Minibinder variants against an Xcc1710-like protein

The starting design was a 66-residue helical minibinder that the model could not place with confidence on its target, an Xcc1710-like domain-containing protein from Betaproteobacteria.

Target sequence: MKLQEHQAASLHTITAYGDNWIAVNNQSTEGSLLVMPEGMLQAWRPKQWQDISAEDFQPMIEAKPDLVILGTGAQQRFLHPRLASQIATRGIGLECMATPAACRTYNILMAEGRKVLAALLPMHA

Starting design: MRFESPEEQREFERFAVREARRRALAQGKSPEEFRELLAIDPYAALLILFGRSSEHYYREWLALRQ

The two are predicted to dock like this:
Amino acid sequence: MKLQEHQAASLHTITAYGDNWIAVNNQSTEGSLLVMPEGMLQAWRPKQWQDISAEDFQPMIEAKPDLVILGTGAQQRFLHPRLASQIATRGIGLECMATPAACRTYNILMAEGRKVLAALLPMHA
Amino acid sequence: MRFESPEEQREFERFAVREARRRALAQGKSPEEFRELLAIDPYAALLILFGRSSEHYYREWLALRQ
């Protein structure tokens, strides 16, 4: 058994965003994104606000963060209660804000060591 | 969270800012530091200062309005 084991990867920092892309550690991905400081970094199915459905929350529920920050695109929007309950009934906090605010807030909470998940629609979503 | 009007949402946000300010003062944050958090978003300021979603404070605010 080795005395030293695997090094954790650098934290997933949101470094930029645009109309149809989001960048983590200076690498951009087209479309919507799910990201946690460690581990999760993957495409998220909804392309637009209107596309969000109940099953889109399942990856977040399985990841079991303490908090989800939903970046809603260019303007703040609030989920229908039926959708918001997917998260709330699991004891997971949910905060909705426009994507620029979501990115900044995620980075701050990540730096504080919080178990936060950002679910981000890009600006034109 | 659901608001019946933009005016109702502004009422909640004023409550939220007041609670966030109390917390910032208790933590020794300067007025400038508090203003920077608010510039992100008032919901973000609550989340960063209290570590809880705004839904918690929304339910508390609704109860106070009874």

All structures and binding changes came from a model's prediction and assessment of each interface, not from measurement. Each variant was made from the best design up to that point, called the working design, and compared with it. Mutations always refer to the binder.

1. S54Q, in helix 4, was predicted to impair binding. Neither the serine nor the longer glutamine version had a reliable position on the target, so contacts could not explain the difference.

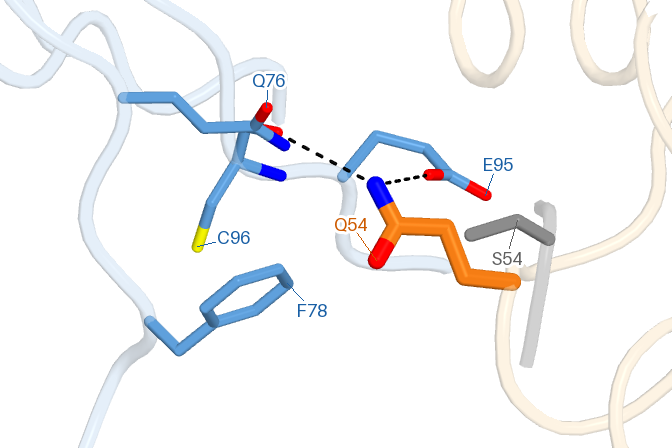
S54Q with target Q76, F78, E95 and C96, showing the old side chain in gray, the new one in orange and target residues in blue. Throughout, dashed lines are the polar contacts of just the one model drawn; the text counts only contacts that most of the models share.

2. Q9L, in helix 1, made the design less likely to bind, by the model. A hydrophobic side chain replaced a polar amide, but the binder's placement stayed too uncertain to suggest a cause.

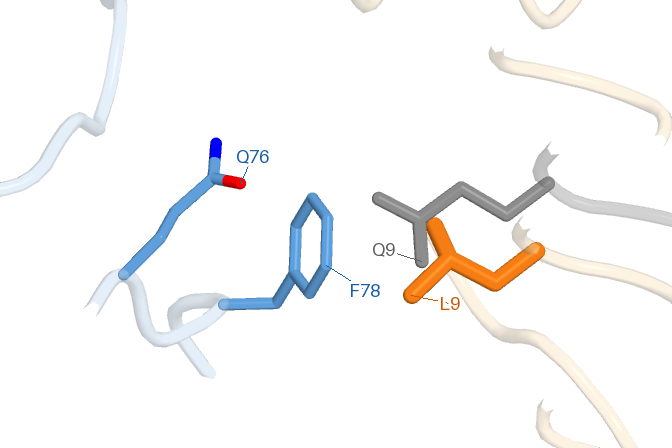
Q9L with target Q76 and F78.

3. R2I left predicted binding about the same. Exchanging a positive charge for a branched hydrocarbon in the N-terminal loop did not settle the binder on the target, and the mutation was not kept.

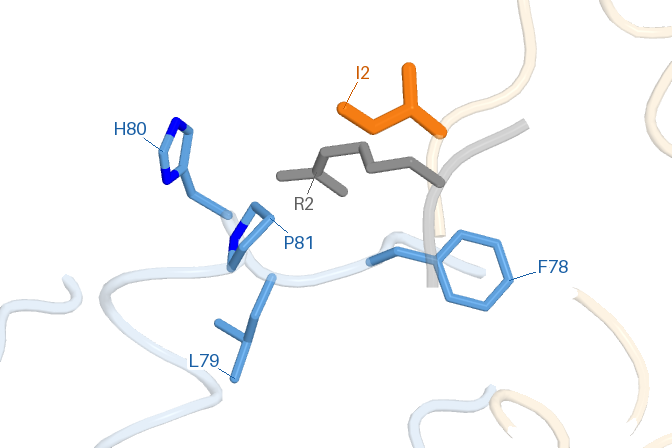
R2I with target F78, L79, H80 and P81.

4. R2P+I40M was predicted to bind more weakly. It put a rigid proline in the N-terminal loop and a flexible methionine in helix 2. Their effects could not be separated, and there were no dependable contacts to compare.

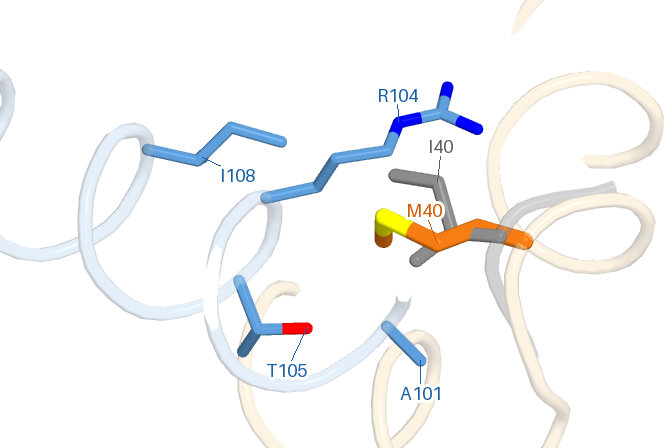
I40M with target A101, R104, T105 and I108.

5. With Y43D, the design was predicted to bind worse. Helix 3 lost an aromatic ring and gained a negative charge, while the interface remained undefined. The starting sequence stayed the working design.

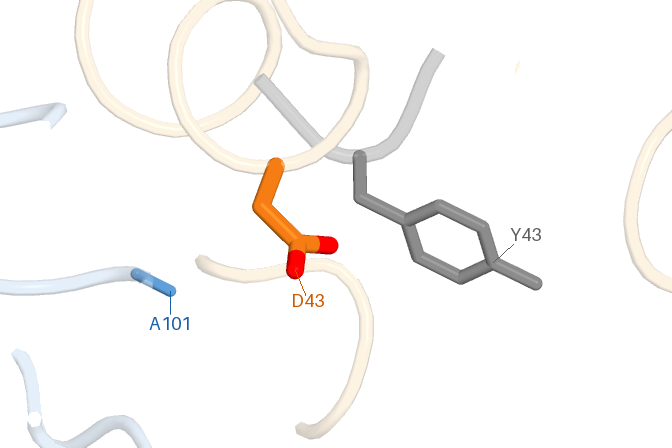
Y43D with target A101, the old binder laid onto the new pose.

6. S53T was predicted to improve binding. The binder now took up a defined position, with T53, in the loop before helix 4, resting against target G93. Threonine keeps the hydroxyl and adds a methyl group, which may have filled space beside a glycine that has no side chain. This variant became the working design.

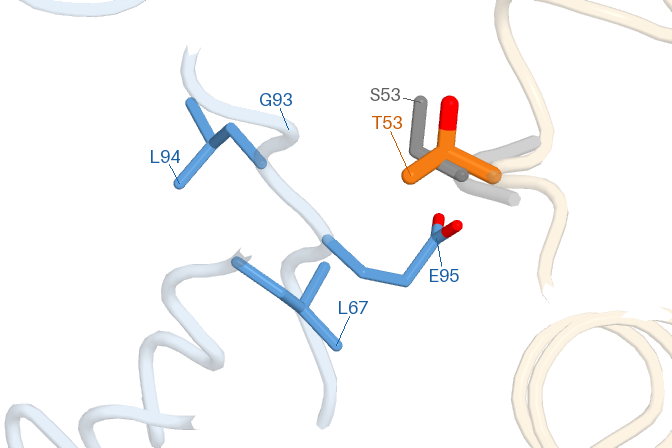
S53T with target L67, G93, L94 and E95.

7. Y43F+L47A+S54R was far less likely to bind, by the model. In the working design, binder Y43 lay against target E95, binder L47 nestled among target L67, I69, E95 and L109, and binder S54 hydrogen-bonded to E95. The variant could no longer be placed reliably. Lost hydrophobic bulk at 47 or crowding at 54 were plausible causes, though no mutation was isolated.

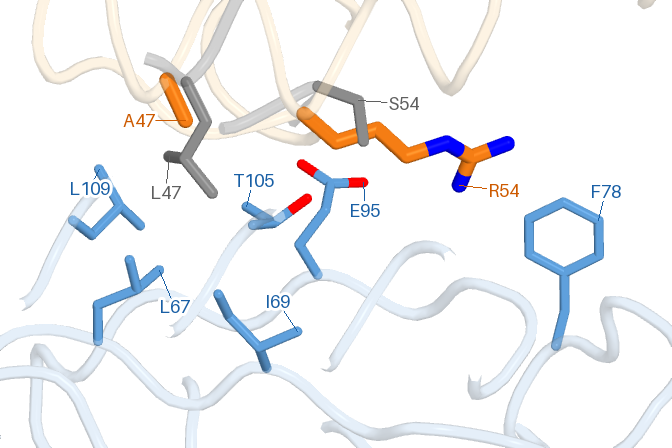
L47A+S54R laid onto the earlier design's pose, with target L67, I69, E95 and L109.

8. Q9M made no appreciable difference to predicted binding. The helix 1 glutamine had only grazed target F78, whereas methionine packed against it. Although methionine generally suits an aromatic neighbor, the closer contact brought no evident benefit, and the working design kept Q9.

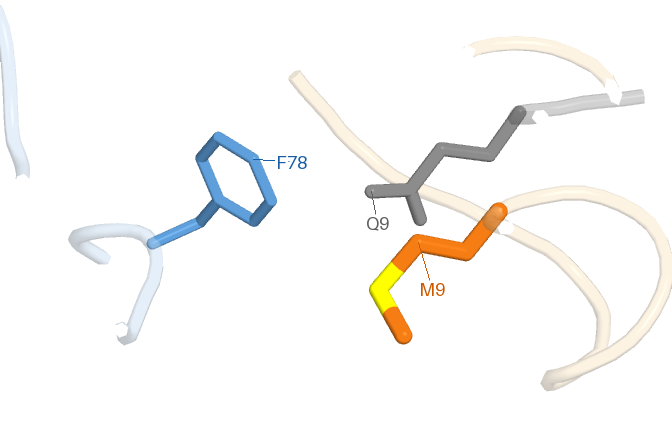
Q9M with target F78.

9. I40G+I48V+T53S was predicted to impair binding severely. Binder I40 had rested on target A101 and R104, binder I48 on target T105, I108 and L109, and binder T53 on target G93. With all three side chains trimmed, the defined binding mode disappeared. Reduced packing was a likely reason, but undoing S53T might have accounted for much of the loss.

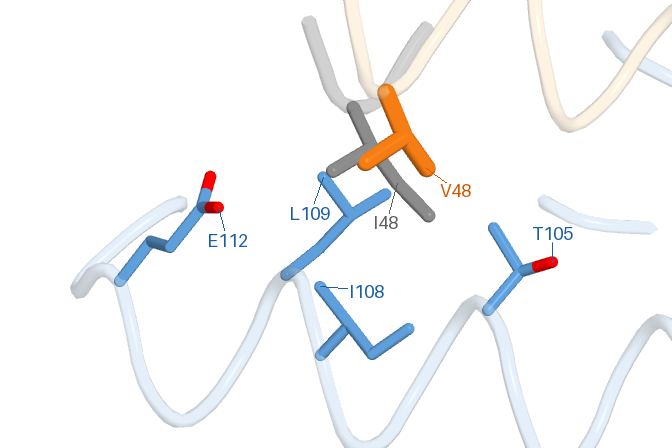
I48V with target T105, I108, L109 and E112.

10. For D41T+L47R, the prediction was much weaker binding. Binder D41, in the loop between helices 2 and 3, had merely brushed target M97 and A101, while binder L47 sat against the hydrophobic target residues L67, I69 and L109. The variant's placement became uncertain. Burying a charge at 47 seemed the likelier problem, even with target E95 nearby, but L47R was not tried alone.

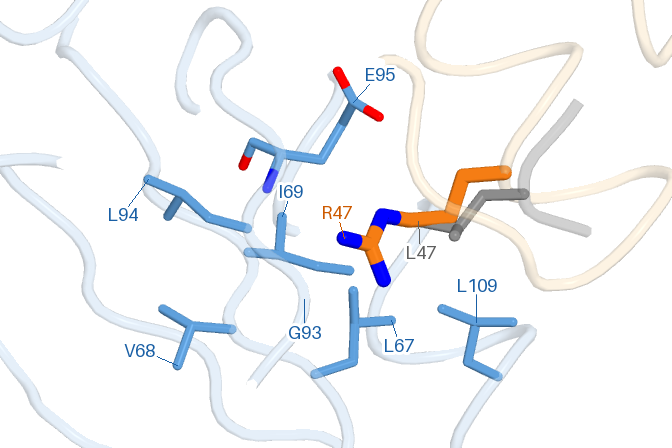
L47R laid onto the earlier design's pose, with target L67, I69, E95 and L109.

11. D41S+L47F was predicted to bind worse. Serine kept the faint contact that aspartate had with target M97 and A101. Phenylalanine still met target L67 and L109, but left I69 and E95 and reached R114, while binder Y43 gained contact with target Q76. The shift suggested that a flat ring fitted this site less well than leucine, although a contribution from D41S could not be excluded.

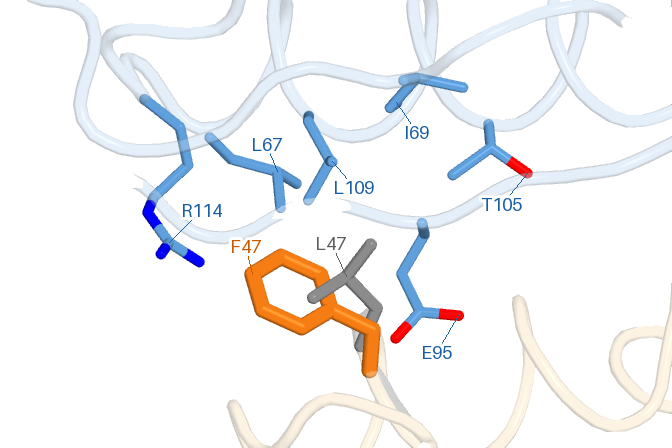
L47F with target L67, I69, E95, L109 and R114.

12. I40R made binding far less likely, by the model. Isoleucine had covered A101 and R104 on a target helix, and with arginine the binder lost its settled position. A positive charge probably suited neither the nonpolar alanine nor the like charge of target R104.

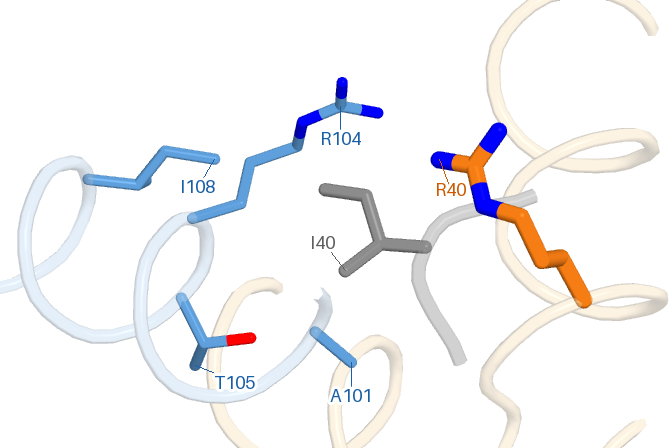
I40R laid onto the earlier design's pose, with target A101, R104, T105 and I108.

13. S54H was predicted to impair binding. Histidine preserved serine's hydrogen bonding to target E95, including through the backbone, and added packing against it. These contacts did not account for the decline, and S54 stayed in the working design.

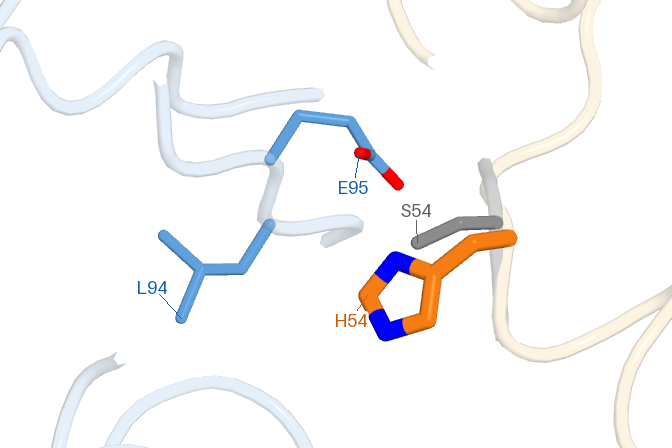
S54H with target L94 and E95.

14. Q27N+I40W was predicted to bind more tightly. Binder position 27, in helix 1, made no lasting target contact with either residue. Tryptophan lay on target A101 and R104 as isoleucine had, and target Q76 gained a hydrogen bond from binder Q9 and packing from binder Y43. The broad ring may have suited the arginine's flat end, though neither mutation could be credited alone. Both entered the working design.

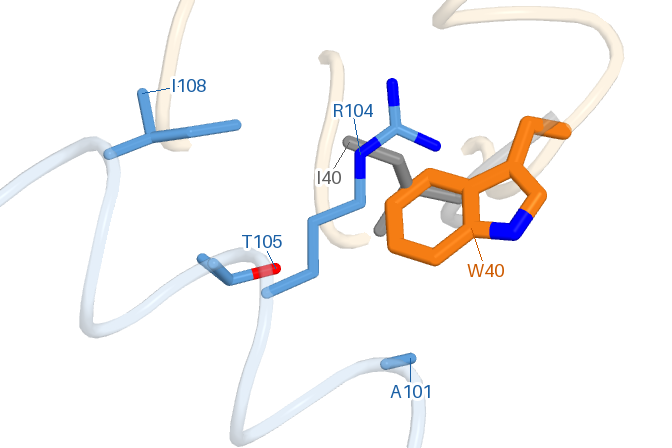
I40W with target A101, R104, T105 and I108.

15. W40I+D41T+F50G was predicted to improve binding greatly. The restored isoleucine still met target A101 and R104, and threonine, like aspartate, only skimmed A101. Binder position 50, in helix 3, had no consistent target contact before or after. Binder Q9 lost its contacts with target Q76 and F78, and binder Y43 also left Q76. The contacts therefore did not explain the gain. Removing the phenylalanine might have let the binder's helices settle differently, but no variant tested that alone. All three mutations were carried forward.

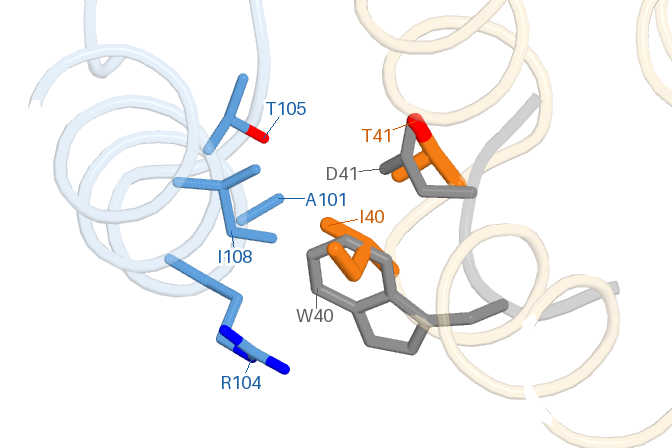
W40I+D41T with target A101, R104, T105 and I108.

16. With A44Q, the design was predicted to bind far worse. The helix 3 alanine had sat against target M97, and glutamine left the binder without a reliable placement. A longer, polar side chain probably could not fit that close, nonpolar contact, and the working design kept A44.

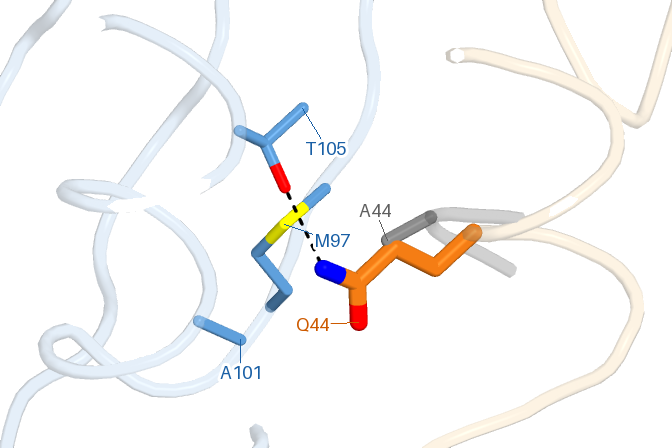
A44Q with target M97, A101 and T105.

The best design was variant 15, which differed from the start by Q27N+D41T+F50G+S53T. It was predicted to bind far better than the starting design, with a confidently modelled interface.

Final design: MRFESPEEQREFERFAVREARRRALANGKSPEEFRELLAITPYAALLILGGRTSEHYYREWLALRQ

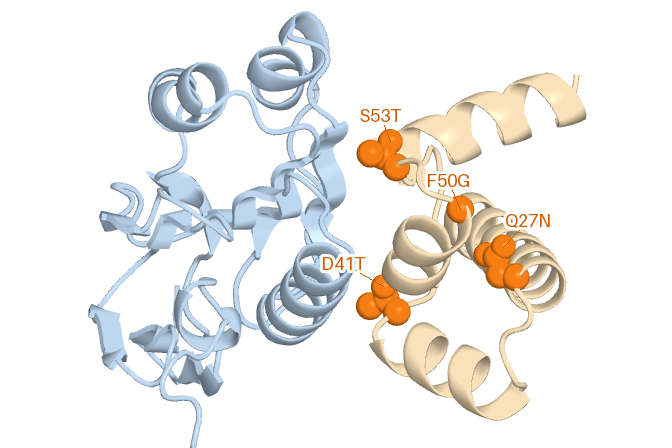
The whole final complex, with the target in pale blue, the binder in pale orange and side chains that differ from the start as orange spheres.

The predictions favored a compact hydrophobic face on binder helices 2 and 3. It had isoleucine or tryptophan at 40 against target A101 and R104, a small alanine at 44 against target M97, leucine at 47 against target L67 and E95, and isoleucine at 48 against target T105, I108 and L109. The preferences at 47 and 48 rested on combined mutations and were less certain.

Along the target strand, the model favored threonine at binder position 53 against G93, and a small hydrogen-bonding serine at 54 against E95. Binder M1, F3 and Y43 also packed around target F78, and binder R2 hydrogen-bonded to target H80 and touched P81, although the best side chains there were not established.

The predictions argued against arginine at 40, a long polar residue at 44 and larger residues at 54, and more tentatively against small, charged or aromatic replacements at 47. Extra contacts alone were a poor guide to better predicted binding.